Side-chain changes in a minibinder against adenylylsulfate kinase

The target is adenylylsulfate kinase from an unclassified Lactobacillus: METKVLVVSGITASGKTSLITALKQICLESTVLSFDDYDIVQLSTTPNIKIPLKKAINQYDISELMLDFKQSYHQIPLILLDFPFGYYHQELRPYIDWVVYLNTPLDITFARQLIRDEQSSNAQEIINWAKTYLSQARPYFVDNQSYVAQSADLILDGTTSIAQEVAQVRKLIE

The starting design is a 70-residue minibinder: MKKTKEERQKERFEKMKRIIEELKKNGEVSPTDPERIPMFLFIKHILLFFYLFGMLTPSQFEELLNLLMS

The two are predicted to dock like this:
């Protein structure tokens, strides 16, 4: 059986889960594999820090994901991968047919993440988090979006409707 | 049985907290000592990655980063 592989990439709060859920509901003979369901950091290995992200991607251990992937590959028409690296992990690259990148403005993802994850935080905690985001995290987020999106077959604006996003993805993979 | 996103976030937070605390207790991580900078950068990179992909909450990320930097 021929299996097609669609990767959906994007940062936290970009809208990936909503898009994948909608695609799964339309593509009834499909399965979803999500990167964050696996233990991908092996802290027993010697440190080898390569920043920016593009030099570190293949150091993430995806062997557990690959076992589940191989069980579905050639067994189902479509695999939907919730996967952060687009085309760039060497173990998955040979199998990927398309990458869709959900490119959501960082002010929107910041606000969505606050609403989702920090509802019990007080004002000072939120201000401290915002300072840390600006000083430590935002440059890393910018580099990741830029690097992964540049190779995608389709770049979506994550502020548009799910129906519009699904329509664009369907046009891509038909 | 599949764990919830919150359960996975809590497990990662507690694991990383223990690792950072042990590294600091043993003098194995430092933002300034050249022989200990590689471990510091490795842990910081992991924390940034977890934050970027929602594998930690923003509060969890901030707490661990502050622990690492202190």
């Amino acid at each position: 059986m021929e299996t097609k592989v669609l990767v959906v990439s994007g940062i936290t709060a970009s809208g990936k889960t909503s898009l994948i859920t909608a695609l799964k509901q339309i593509c009834l003979e499909s399965t979803v594999l999500s990167f964050d369901d696996y233990d991908i950091v092996q802290l027993s290995t010697t440190p080898n820090i390569k920043i920016p992200l593009k030099k570190a991607i293949n150091q993430y251990d995806i062997s557990e994901l690959m076992l589940d992937f191989k069980q579905s590959y050639h067994q189902i028409p479509l695999i939907l991968l919730d996967f952060p690296f687009g085309y760039y992990h060497q173990e998955l690259r040979p199998y990927i047919d398309w990458v869709v990148y959900l490119n959501t403005p960082l002010d929107i993802t910041f606000a969505r993440q606050l609403i989702r994850d920090e509802q019990s935080s007080n004002a000072q905690e939120i201000i401290n988090w915002a300072k840390t985001y600006l000083s430590q995290a935002r440059p890393y987020f910018v580099d990741n979006q830029s690097y992964v999106a540049q190779s995608a077959d389709l770049i979506l604006d994550g502020t548009t409707s799910i129906a519009q996003e699904v329509a664009q993805v369907r046009k891509l993979i038909e | 049985m599949k764990k919830t996103k919150e359960e996975r976030q809590k497990e990662r937070f507690e694991k990383m907290k223990r690792i950072i605390e042990e590294l600091k207790k043993n003098g194995e991580v430092s933002p300034t000592d050249p022989e200990r900078i590689p471990m510091f950068l490795f842990i910081k990179h992991i924390l940034l990655f977890f934050y970027l992909f929602g594998m930690l909450t923003p509060s969890q990320f901030e707490e661990l980063l502050n622990l690492l930097m202190s």

All structures and effects here are computed, not measured, with each effect judged by comparing modelled interfaces.

Round 1 applies L48->I/F61->D/L65->Y to the starting binder, our initial reference, and is predicted to weaken binding. L48, in helix 2, lies against target A137 and Y140, whereas isoleucine only grazes target Q136. In helix 3, F61 and L65 rest on target T132 and Q136, and neither replacement keeps a steady contact. Lost nonpolar packing is the likely cost, though no single change can be blamed.

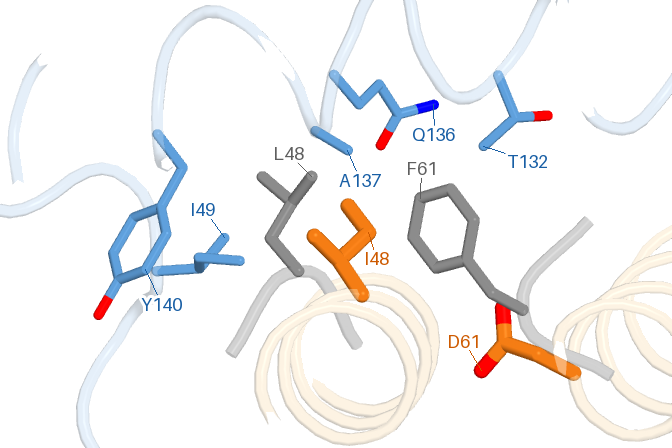
L48->I and F61->D near target T132, Q136, A137 and Y140, with old side chains gray, new ones orange and target residues blue. In every panel, a dashed line is a polar contact in that particular model; a bond that most other predictions lack is treated as absent in the text.

Round 2 tries K5->R in helix 1, and predicted binding stays about the same. The lysine skims target D36, while arginine lies against target R116. Repulsion between the two positive charges may offset the added contact. K5 stays.

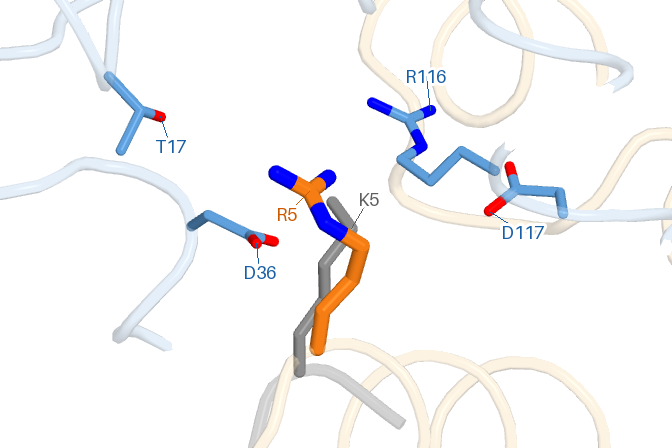
K5->R beside target D36, R116 and D117.

In round 3, R12->A/K15->L is expected to hurt greatly. In the reference, R12 hydrogen-bonds to the backbone of target D36, and K15 brushes target D39 and V41. The variant cannot be placed reliably, so its contacts are unknown. Stripping two positive charges from helix 1 plausibly spoils its match to this acidic stretch.

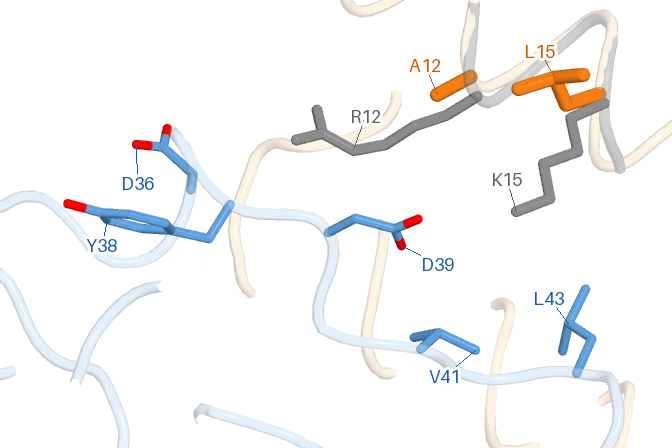
R12->A/K15->L, overlaid on the earlier design's pose, near target D36, D39 and V41.

Round 4, F49->M/E62->S, makes little difference to predicted binding. Methionine keeps the phenylalanine's contacts with target I40, Y60 and F85, losing F35, which suggests that this hydrophobic pocket does not require a ring. Serine gives up the glutamate's packing on target N128 and its hydrogen bond to the backbone of W129. Neither change is kept.

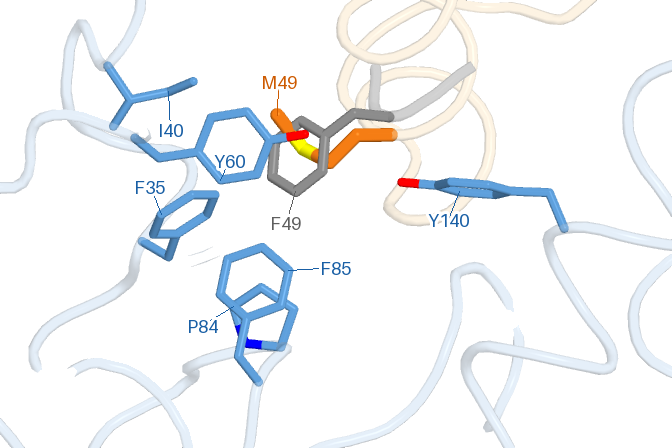
F49->M among target F35, I40, Y60 and F85.

With P38->Y/L41->A/P58->K, the round 5 variant is predicted to bind worse. P38 and L41 make only glancing contact in the reference, but P58, in helix 3, nestles among target Q113, D117, E118 and W129. Losing that compact, rigid ring may matter, although three changes and an uncertain pose leave the cause open.

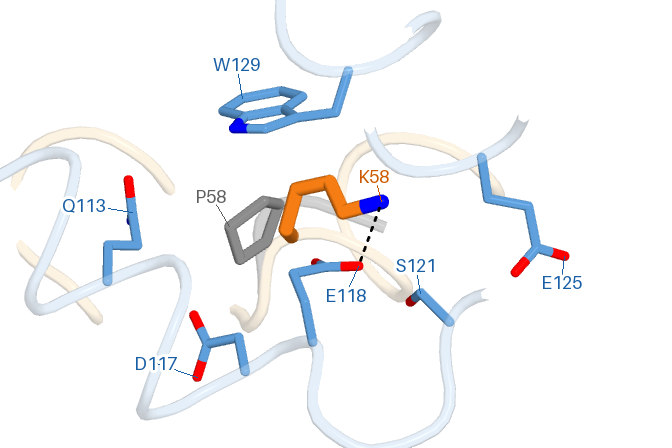
P58->K near target Q113, D117, E118 and W129.

Round 6 makes the single change F42->K in helix 2, which is predicted to strengthen binding greatly. The phenylalanine lies on L43, P47 and I49 of a target loop. Lysine instead runs along target L43 and T46 and hydrogen-bonds to the backbone of L43. It probably suits this loop because its carbon chain can pack while its amine reaches an exposed carbonyl. Nearby, binder M39 shifts from target P47 to L43, and binder L41 meets target N48. This design becomes the reference.

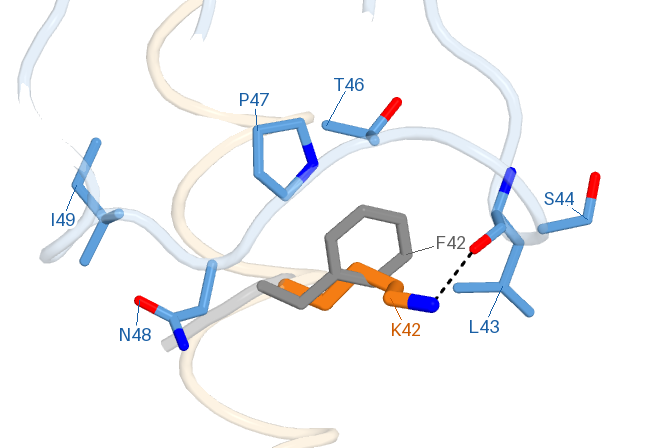
F42->K against target L43, T46, P47 and I49.

Round 7 combines K42->Y/L48->A/L52->Q and is predicted to weaken binding sharply. Tyrosine returns to the contacts of the original phenylalanine and loses the bond to target L43. Alanine at 48 still reaches target Y140, but no longer I49 or A137. Glutamine at 52 gains a bond to the backbone of target Y140 while leaving I11. Undoing the previous gain probably contributes, and thinner hydrophobic packing may add to the loss.

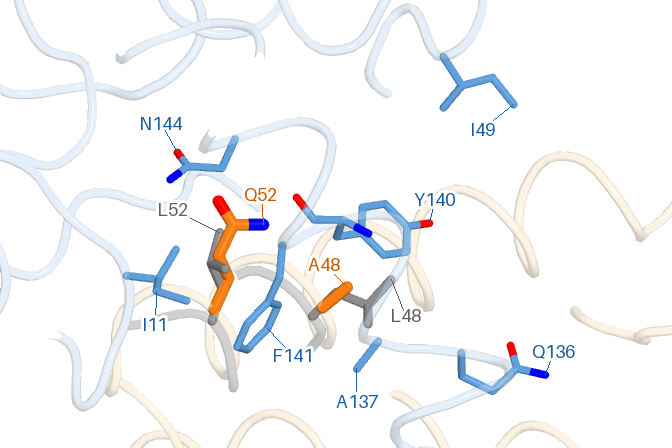
L48->A and L52->Q near target I11, I49, A137 and Y140.

For round 8, R8->E/R12->S/I46->L, the prediction is much worse binding. In the reference, R8 and R12 form salt bridges with target D37 and D36, respectively, and I46 touches target L43 and T46. No dependable pose emerges for the variant. A likely reason is that both positive partners vanish and a glutamate now faces the acidic patch, though the leucine's share is unknown.

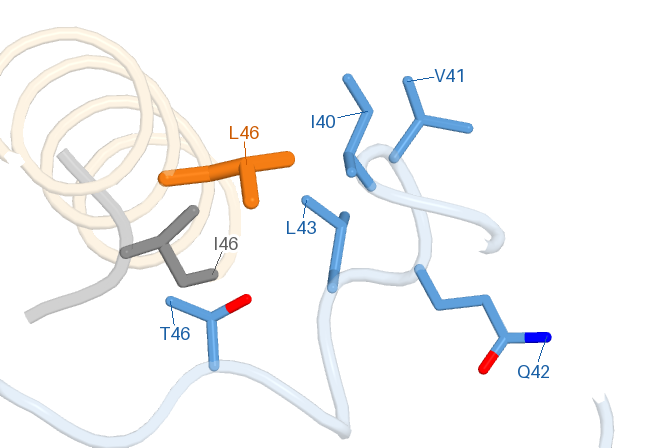
I46->L beside target V41, L43 and T46.

Round 9 introduces Y51->V/L52->A in helix 2, and the pair is expected to help. The tyrosine spreads over target Q113, Y133, A137 and F141; valine sits against W129 and F141, with its backbone hydrogen-bonded to Q113. Alanine gives up target I11 and N144 but retains Y140, F141 and the main-chain bond to T12. Smaller nonpolar side chains may let this end of the helix settle more comfortably. Both changes enter the reference, and neither can be credited alone.

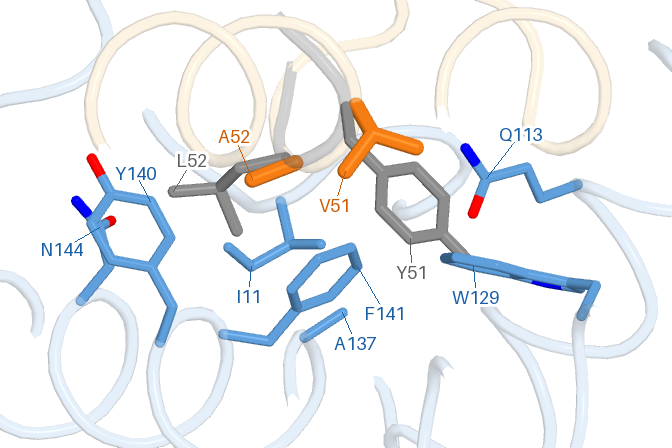
Y51->V/L52->A among target Q113, W129, Y140 and F141.

Round 10 repeats K5->R on the new reference, with no appreciable effect on predicted binding. Arginine again leans on target R116 without relieving the like-charge pairing, and it is not adopted.

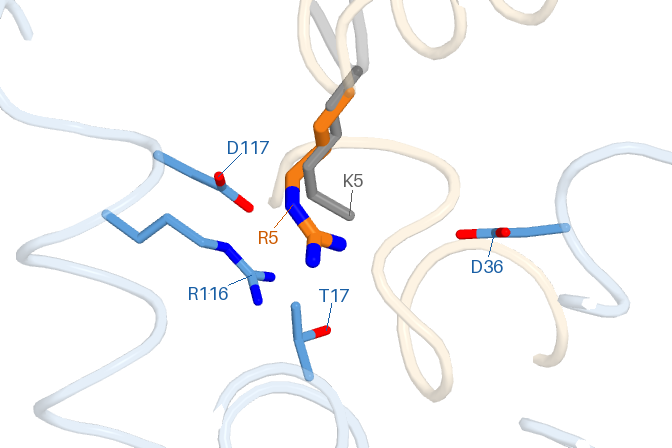
K5->R near target T17, D36 and R116.

In round 11, F53->N/T57->S is expected neither to help nor to hurt. The phenylalanine touches target I11, F35, P84 and N144, of which asparagine keeps only F35. Serine, in the binder's loop, stays on target D117 and adds a hydrogen bond to E118, while the backbone of binder G54 bonds to target T12. These polar gains may balance the lost packing. The reference is unchanged.

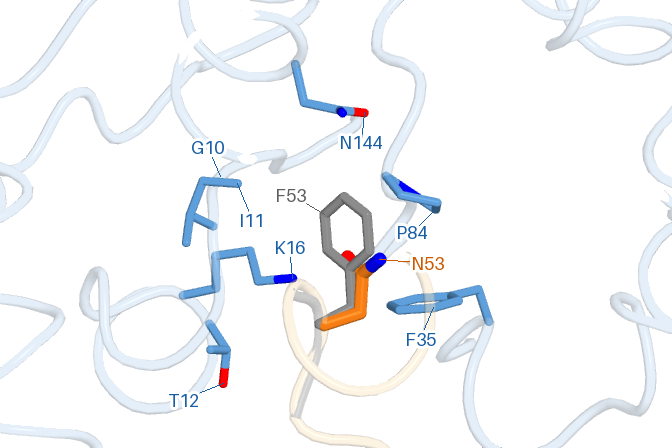
F53->N among target I11, F35, P84 and N144.

Round 12 tests R12->K/L41->M, leaving predicted binding about level. Lysine trades the arginine's bonds to target D36 for a salt bridge with D39, suggesting that a positive charge here can use either partner. Methionine still touches target I49 but loses the leucine's main-chain bond to it, along with packing on target N48 and K50. Neither is carried forward.

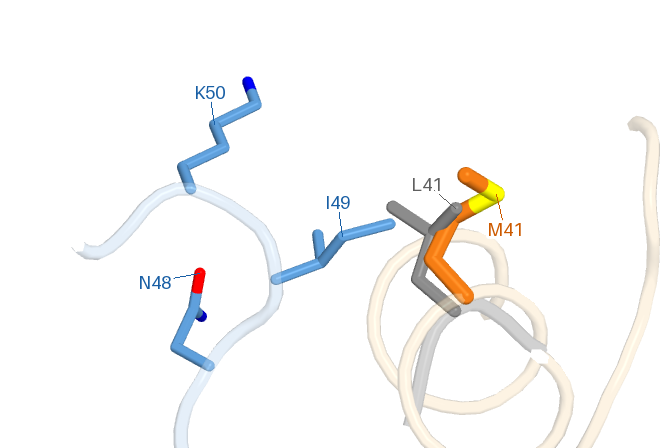
L41->M beside target N48, I49 and K50.

The round 13 variant, F53->V/T57->S/F61->N, is predicted to bind far worse. Valine reaches only target P84, and serine behaves as in round 11. Asparagine at 61 scarcely meets target W129 and T132, where the phenylalanine ring was packed. Since round 11 tolerated both T57->S and the loss of F53, suspicion falls on position 61, although valine at 53 could also be at fault.

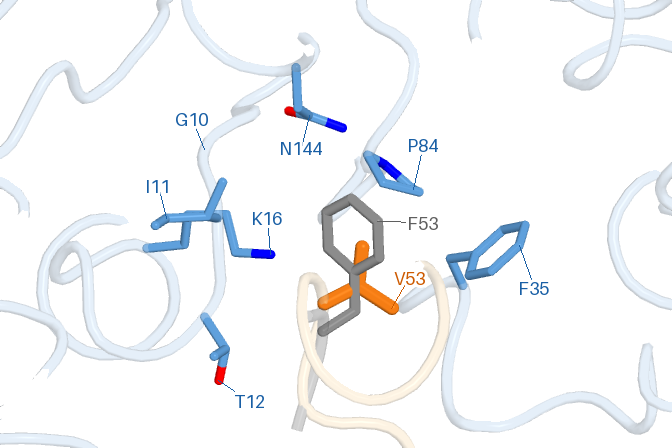
F53->V near target I11, F35, P84 and N144.

Round 14 tries K5->F, and binding is predicted to be essentially unchanged. The ring rests on target R116 with no opposing positive charge of its own, but the salt bridge from binder R12 to target D36 is lost. Position 5 appears to offer little, and the lysine remains.

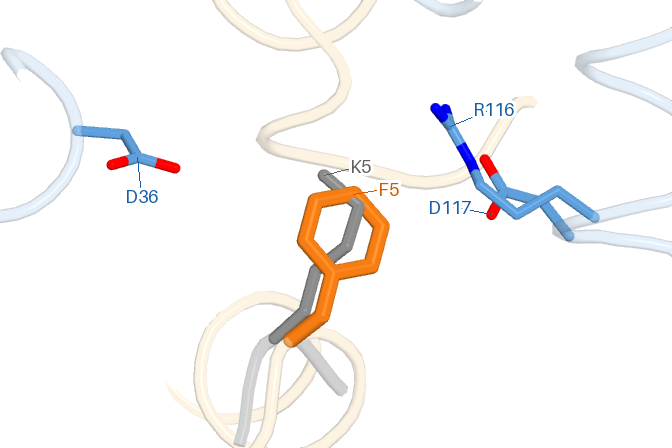
K5->F beside target D36, R116 and D117.

In round 15, K42->S/H45->M is predicted to be roughly neutral. Serine hydrogen-bonds to the backbone of target I49 in place of L43, so a polar link to the loop survives. Methionine packs against target I49, I51 and Y140 but lacks the histidine's hydrogen bonds to target P47 and Y60. A new salt bridge from binder K15 to target D39 may help compensate. The reference stands.

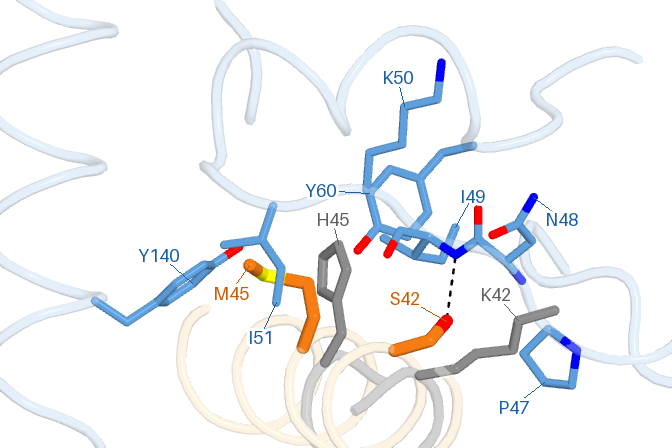
K42->S/H45->M near target P47, I49, Y60 and Y140.

Round 16 brings R8->K/I46->M/E62->V, which is predicted to strengthen binding. Lysine pairs with both target D36 and D37, where arginine reached only D37. Methionine keeps the isoleucine's contacts with target V41, L43 and T46 and extends to Q42. Valine stays on target N128 and exchanges a hydrogen bond to T132 for packing on W129 and T132. Better charge pairing and broader nonpolar contact could each contribute, and all three changes are kept.

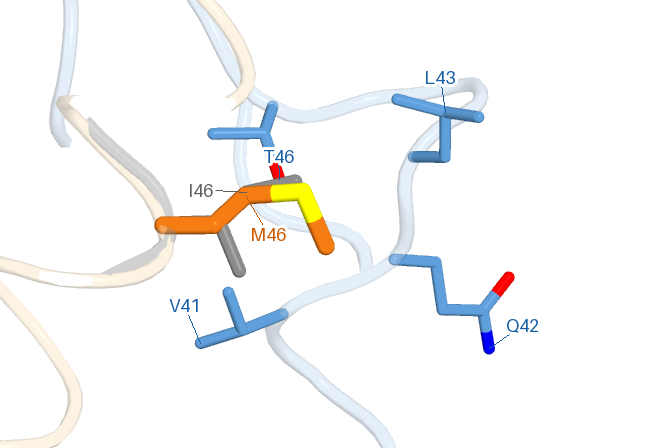
I46->M against target V41, Q42, L43 and T46.

The best design overall carries R8->K/F42->K/I46->M/Y51->V/L52->A/E62->V. It is predicted to bind far better than the start, with a confidently modelled interface. Its sequence is: MKKTKEEKQKERFEKMKRIIEELKKNGEVSPTDPERIPMFLKIKHMLLFFVAFGMLTPSQFVELLNLLMS

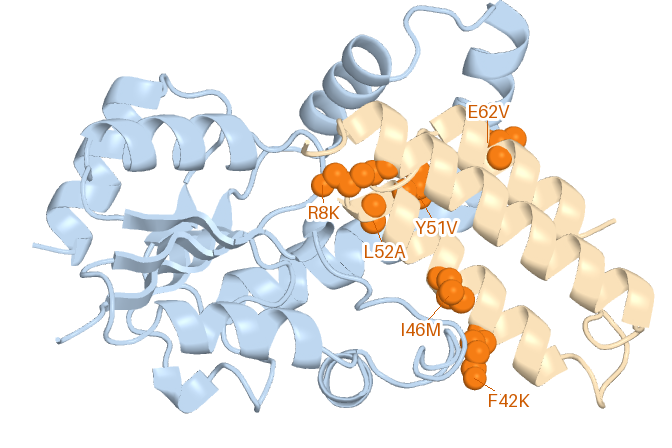
The final complex, with the target pale blue, the binder pale orange and side chains that differ from the start shown as orange spheres.

Against this target, the predictions favor a largely hydrophobic helix 2 with a hydrogen-bond donor at binder position 42 that can reach the backbone of the target loop from L43 to I49. Lysine there is the only gain traced to a single change; the aromatic residues tried make no such bond. Small nonpolar residues are favored as a pair at 51 and 52, beside target F141. Leucine at 48 is worth keeping against target A137 and Y140, while 49 accepts phenylalanine or methionine, and methionine at 46 belongs to a favorable set.

On either side, the predictions favor lysine or arginine at binder positions 8 and 12, facing target D36, D37 and D39, and nonpolar residues at 58, 61 and 62, around target W129. They argue against removing those positive charges, placing a small polar residue at 61, or replacing L48 or P58, although each of these warnings rests on rounds with several changes at once.